# Designing a minibinder against 2-C-methyl-D-erythritol 2,4-cyclodiphosphate synthase

The target was 2-C-methyl-D-erythritol 2,4-cyclodiphosphate synthase from Kosmotoga olearia.

Target sequence: MYRVGIGFDAHPLEANKKGLYLGGVKVSEEYSSIGHSDGDALIHAIVDAILGATNAGNIGIWFPENEENRGRRSTEFLEIIRKKILAGKYEILNIDSVIIIDKVRMNPHIENIRLKLARILGISKGNINVKPKSGNTLYGNSVSVYAVCMLKKVGT

Starting binder sequence: HETEEERRRRLREELLREFEEFRASLVPMNDAANALGGEGAERGIERVYRIAKAFAASNMRQMAAVN

Folding the sequences together gives this model.
Amino acid sequence: MYRVGIGFDAHPLEANKKGLYLGGVKVSEEYSSIGHSDGDALIHAIVDAILGATNAGNIGIWFPENEENRGRRSTEFLEIIRKKILAGKYEILNIDSVIIIDKVRMNPHIENIRLKLARILGISKGNINVKPKSGNTLYGNSVSVYAVCMLKKVGT
Amino acid sequence: HETEEERRRRLREELLREFEEFRASLVPMNDAANALGGEGAERGIERVYRIAKAFAASNMRQMAAVN
């Protein structure tokens, strides 16, 4: 039994020294996401894709914007989803993602992002694609991410 | 009379709503494909995966044109 899910997330960026995280990797010292958590749009999109594929709600239900989650790392959210949704129930066959961002050159970070996500999820990095694209200045000061996943239900 | 900023916000919200509606529709699409069984389920899920990727790419292009 196979299941497909999609996720999307986007954040405005602001110029500061807090850092921008995508896939748990700091990709900029000059910009950060505006958001309640660490604003990691790639992890958020992946979490939403997995929750959608498993009919388990959405990221807002699991990780609401409250005081408990203020400033939490999105890698924690992904680990919780691995443990509660995936472990013993689903195998990830593929994750395909697109990051649209103009303010940060992404290519130097892609391999580290794939490795970090693969380690958190306990899968081969060969099953995680992360494709940066320019918005040709149309996206301005923002980052947008789509993720699509394919899961296989493991046996009883 | 709607300002350009108000128009962009309205269109952006429409694209996000369409995204969430499509995301929800994948549940019955997954179920229908798996109900075919065997190789039918595998082929059906491959089709669902292609549709989902095409939708995400199209929605992103439309979002870019609004921003």

All structures and effects on binding described here were computed predictions, not measurements.

## Contacts around target Asn55 and Ile100

Round 1 put asparagine in place of the binder's Val27, on helix 1, and proline in place of Met60, on helix 2. The variant was expected to bind about as well as the starting design, which was kept. Asn27 still touched target Asn55 and added hydrogen bonds to it and to target Arg3. Pro60 retained methionine's contacts with target Ile100 and Tyr146 and also reached Val98, but binder Lys53 lost its salt bridge to target Asp96. Gains and losses may have cancelled.

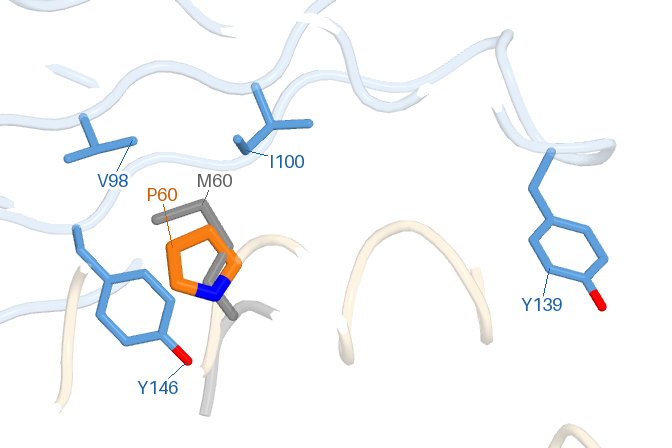
Proline (new side chain, orange) in place of Met60 (old side chain, gray), with target Val98, Ile100, Tyr139 and Tyr146 in blue. In every panel, a dashed line is a polar contact in that particular model; the discussion ignores those that don't recur across predictions.

In round 2, the form with serine in place of Ala64, late in helix 2, performed on a par with the starting design in the predictions and was not kept. Alanine had only grazed target Leu138, and serine merely brushed target Ile100 and Thr137. Neither small side chain seemed to contribute much.

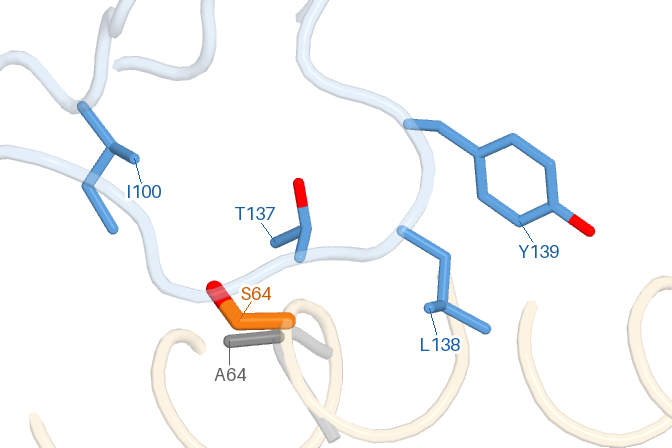
Serine in place of Ala64, with target Ile100, Thr137, Leu138 and Tyr139.

## Helix 2 and the target's strands

Round 3 put tryptophan in place of the binder's Ile45, a mutation that was highly detrimental to predicted binding and was dropped. Isoleucine had lain along target Tyr2, Arg3 and Val4. Tryptophan kept Tyr2 and reached target Met150 but gave up Arg3 and Val4, while binder Glu42 lost touch with Tyr2. The broad ring probably fitted this strand poorly.

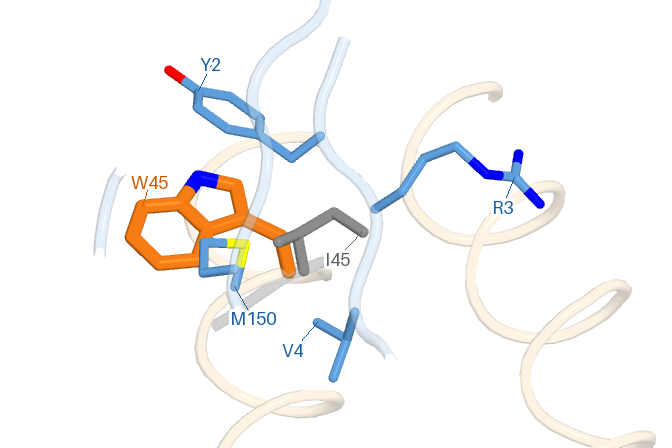
Tryptophan in place of Ile45, with target Tyr2, Arg3, Val4 and Met150.

Round 4 brought isoleucine in place of the binder's Tyr49 and phenylalanine in place of Met60. Predicted affinity was about unchanged, so the starting design stayed. Ile49 preserved contact with target Val4 and Met150 but lost Val148, Cys149 and the tyrosine's hydrogen bond to Asn94. Phe60 spread beyond target Ile100 and Tyr146 to Phe8, Val98, Ser144 and Val145, perhaps making up for those losses.

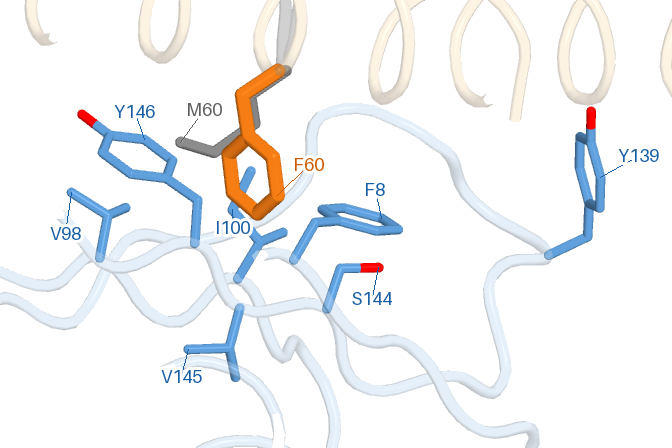
Phenylalanine in place of Met60, with target Phe8, Val98, Ile100, Ser144, Val145 and Tyr146.

The variant in round 5, with serine in place of the binder's Val48 and isoleucine in place of Tyr49, was expected to bind far more weakly than the starting design and was discarded. Valine had rested against target Val4, which the smaller, polar serine scarcely reached, and Ile49 shed the same contacts as before. This suggested that nonpolar cover of Val4 mattered. Serine could not be blamed alone, however, since Phe60 might have masked a cost of Ile49 in round 4.

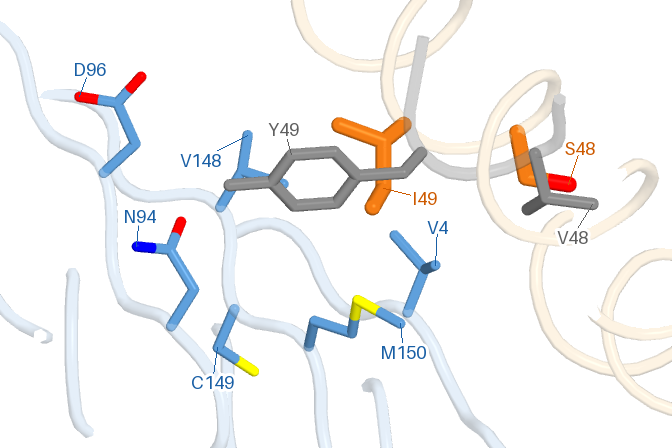
Serine in place of Val48 and isoleucine in place of Tyr49, with target Val4, Asn94, Val148, Cys149 and Met150.

## Along the target's first strand and beside its Asp48

With glutamate in place of Asn30 on helix 1, the round 6 binder was modelled to perform about like the starting design and did not replace it. Glutamate preserved the contact with target Arg3 and the hydrogen bond to the backbone of target Val4, and added a salt bridge to Arg3. Losses elsewhere may have offset that pairing: binder Leu16 left target Phe8, and binder Arg23 lost its hydrogen bond to the backbone of target Asp48.

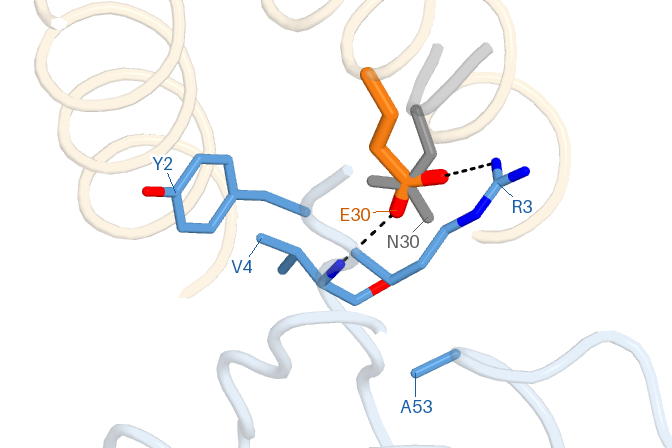
Glutamate in place of Asn30, with target Tyr2, Arg3, Val4 and Ala53.

In round 7, lysine in place of Arg23 on helix 1 was detrimental to computed binding, and arginine was retained. Lysine kept the salt bridge to target Asp48 and the contact with Ile6. It lost arginine's hydrogen bonds to the target backbone at Ile6, Asp48 and Gly57, along with the contact with Asn58. Charge alone appeared insufficient, probably because arginine's flat guanidinium group can bridge more widely spaced acceptors than lysine's amine.

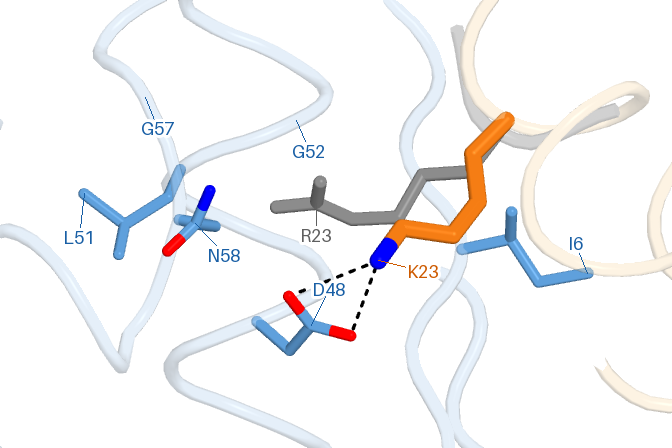
Lysine in place of Arg23, with target Ile6, Asp48, Gly57 and Asn58.

Round 8 put methionine in place of Ile45 on helix 2. Predicted affinity fell sharply, and the mutation was dropped. Methionine touched target Tyr2, Arg3 and Val4 just as isoleucine had, so the local contacts did not explain the fall. Farther off, binder Leu16 and Phe55 parted from target Phe8 and Ile6, respectively. Together with round 3, this suggested a preference for isoleucine's compact, branched shape.

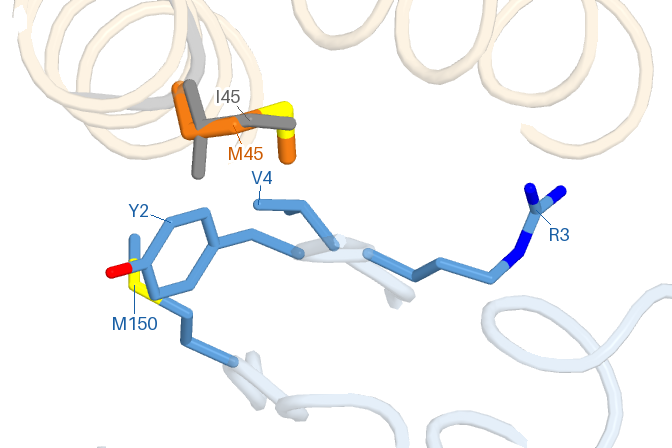
Methionine in place of Ile45, with target Tyr2, Arg3, Val4 and Met150.

The round 9 variant, with serine in place of the binder's Asn30, was expected to bind more strongly than the starting design and became the best design so far. Like asparagine, serine touched target Arg3 and hydrogen-bonded to the Val4 backbone. Binder Asn34 and Ala41 now leaned on target Tyr2, and binder Tyr49 gained a hydrogen bond to the backbone of target Asp96. The shorter side chain may have let the helices settle closer, although each of these gains had also appeared in variants that did not improve.

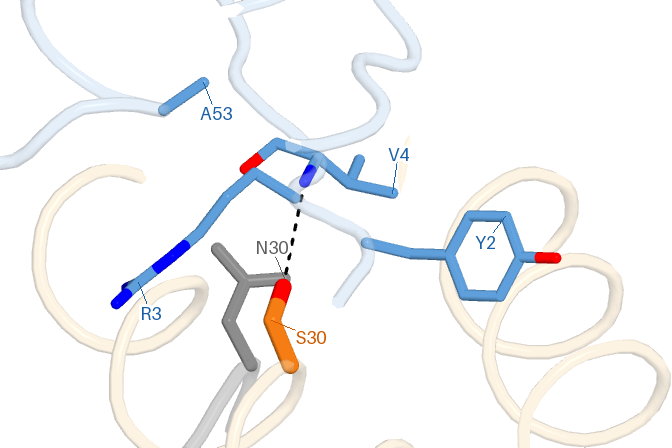
Serine in place of Asn30, with target Tyr2, Arg3, Val4 and Ala53.

## Around target Tyr2 and Asp96

Round 10 gave the Ser30 design tryptophan in place of Asn34, on helix 1, and phenylalanine in place of Ala41, on helix 2. This form performed far worse in the predictions and was discarded. Asn34 had touched target Met1 and Tyr2 and hydrogen-bonded to the Tyr2 backbone, while Ala41 had sat against the same tyrosine. The mutant could not be placed reliably on the target, so crowding by either ring remained a conjecture.

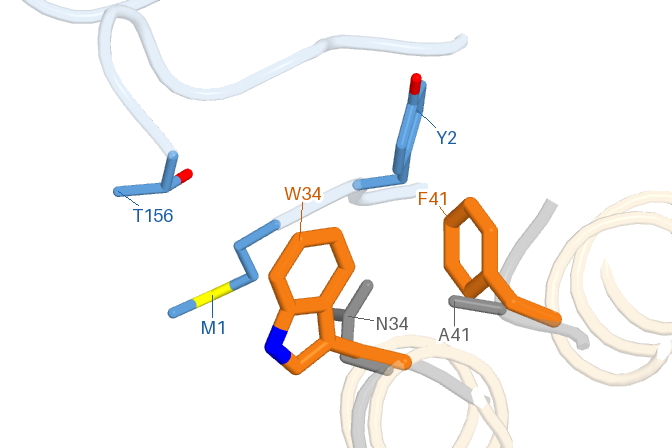
Tryptophan in place of Asn34 and phenylalanine in place of Ala41, with target Met1, Tyr2 and Thr156.

In round 11, alanine in place of Lys53 and isoleucine in place of Val66, both on helix 2, were together about neutral for predicted binding and were not kept. Lysine had touched target Val148 and formed a salt bridge with Asp96, whereas alanine only skimmed target Tyr146 and Val148. Position 66 made no lasting contact in either form. The salt bridge seemed dispensable, as charge pairs competing with water often are.

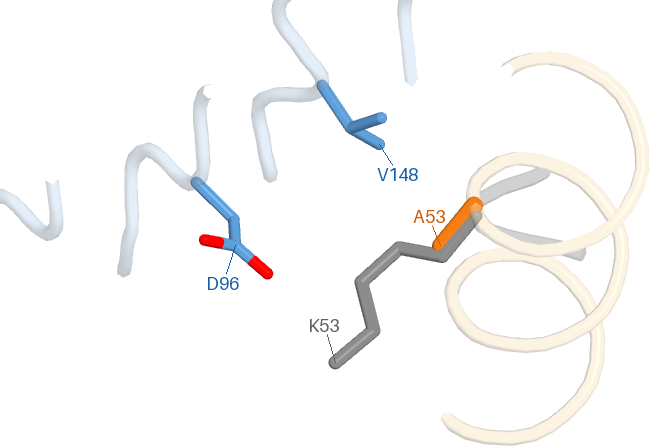
Alanine in place of Lys53, with target Asp96 and Val148.

Round 12 introduced tyrosine in place of the binder's Ala41. Computed affinity worsened greatly, and alanine stayed. The new ring still touched target Tyr2, but binder Asn34 no longer rested against that residue and binder Glu42 lost a hydrogen bond to it. Bulk at position 41 probably disturbed its neighbors, a reading that also fitted round 10.

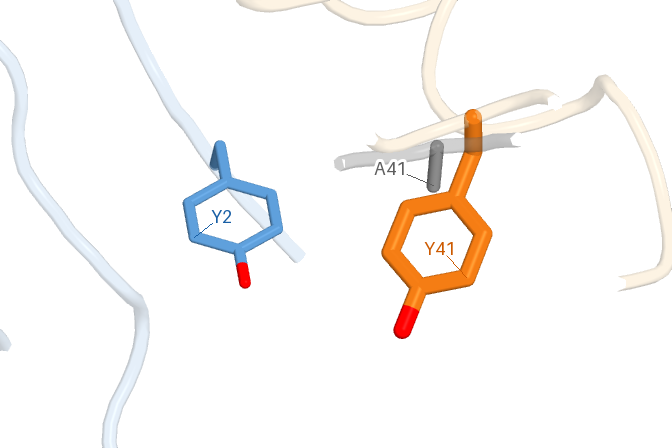
Tyrosine in place of Ala41, with target Tyr2.

## The end of helix 2 and target Ile100 and Tyr146

In round 13, the variant with leucine in place of the binder's Ala64 was expected to bind slightly more strongly than the best design so far, and Leu64 was carried forward with Ser30. In that background alanine had only brushed target Tyr139, while leucine reached target Ile100. A longer nonpolar side chain could plausibly make a hydrophobic contact that the serine of round 2 could not.

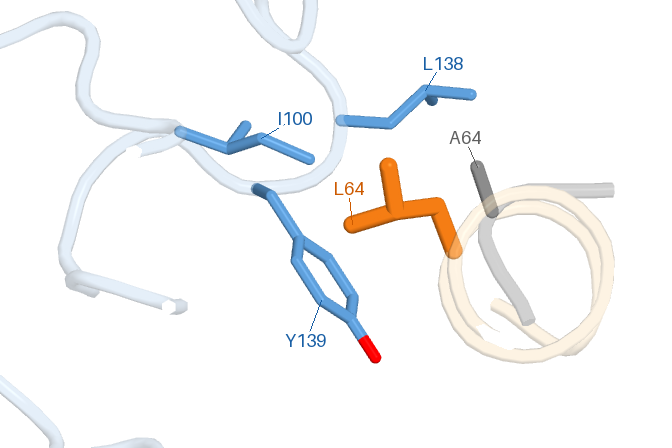
Leucine in place of Ala64, with target Ile100, Leu138 and Tyr139.

Round 14 put valine in place of the binder's Ala56 and arginine in place of Met60. This form was modelled to perform slightly better, and it became the best design so far. Valine extended alanine's contact with target Tyr146 to Ile6 and Val148. Arginine kept target Ile100 and Tyr146, lost the contacts methionine had by then made with Phe8, Ser144 and Val145, and lay against the like-charged target Lys133. Valine's added hydrophobic contact was a plausible source of the gain, but neither mutation was tested alone.

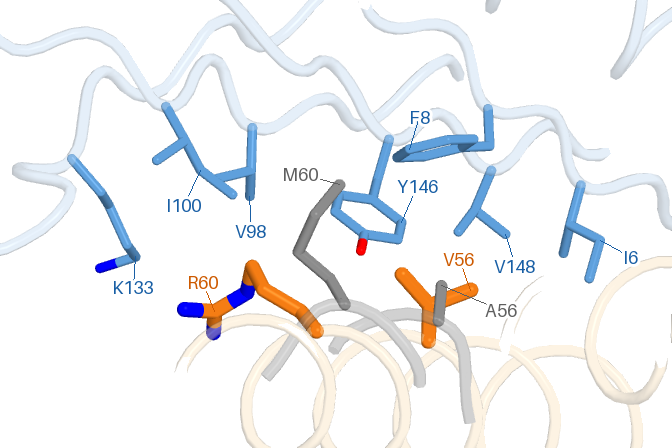
Valine in place of Ala56 and arginine in place of Met60, with target Ile6, Phe8, Ile100, Lys133, Tyr146 and Val148.

## Around target Arg3 and Asn55

In round 15, glutamine in place of Val27 on helix 1 was detrimental to predicted binding and was dropped. It exchanged valine's close fit against target Asn55 for hydrogen bonds to Asn55 and Arg3. Binder Ser30 lost touch with target Arg3, and binder Arg23 lost its bond to the backbone of target Gly57. The shorter asparagine had kept that fit in round 1, so glutamine's length may have mattered more than its polarity.

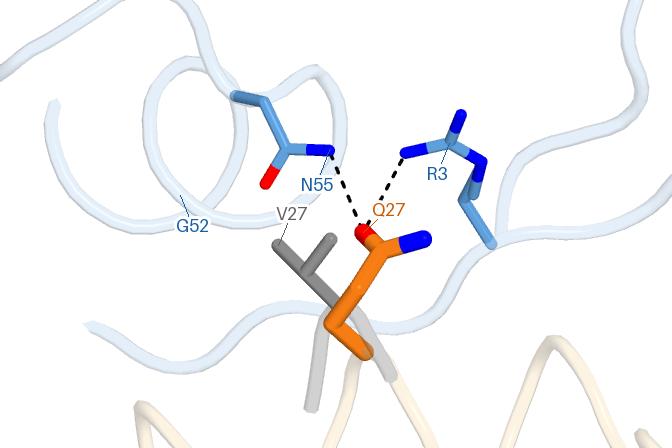
Glutamine in place of Val27, with target Arg3, Gly52 and Asn55.

Round 16 brought histidine in place of Ser30, on helix 1, and leucine in place of Asn59, on helix 2. Predicted affinity dropped steeply, and neither was kept. Histidine retained serine's interactions with target Arg3 and the Val4 backbone and also pressed against Val4. Leucine settled on target Tyr146, which asparagine had hardly reached. However, binder Asp31 lost its salt bridge to target Arg3, binder Val27 left target Asn55, and binder Arg23 lost its bond to target Gly57. The histidine ring may have shifted helix 1, though the two mutations' effects could not be separated.

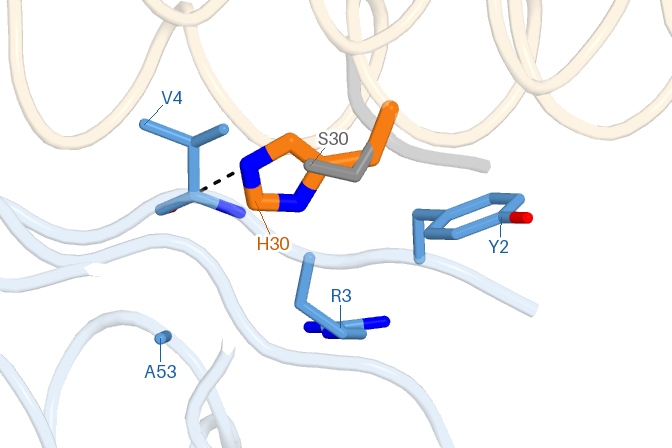
Histidine in place of Ser30, with target Tyr2, Arg3, Val4 and Ala53.

## The interface as a whole

The best design overall came from round 14 and carried Ser30, Val56, Arg60 and Leu64. Its predicted binding was far better than the starting design's, and its interface was modelled with confidence.

Final binder sequence: HETEEERRRRLREELLREFEEFRASLVPMSDAANALGGEGAERGIERVYRIAKAFVASNRRQMLAVN

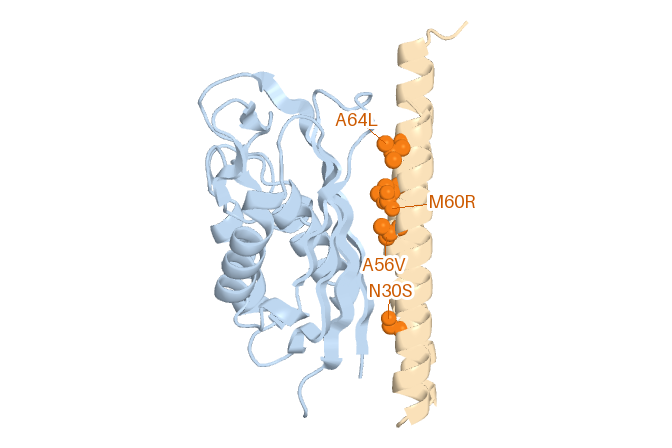
The whole final complex, with the target in pale blue, the binder in pale orange and the side chains that differ from the start as orange spheres.

On binder helix 1, the predictions favored a nonpolar face of Leu16, Phe19, Phe22 and Leu26 over the target strand from Val4 to Phe8. They also favored polar groups that reached the target backbone: arginine at 23, which additionally paired with target Asp48, a small serine at 30, and asparagine at 34. Nearby, a compact Val27 suited target Asn55, and an acidic Asp31 met target Arg3.

On helix 2, they favored a small alanine at 41, branched nonpolar residues at 45 and 48, and probably tyrosine spanning the strands at 49. Valine at 56 with arginine at 60 helped slightly, as did leucine at 64, although Leu64 was not among the final design's steady contacts. The changes to avoid were large rings near target Tyr2, tryptophan or methionine at 45, lysine at 23, glutamine at 27, and the pairings of Ser48 with Ile49 and His30 with Leu59. Extra hydrogen bonds or a salt bridge to target Arg3 were not enough to improve predicted binding.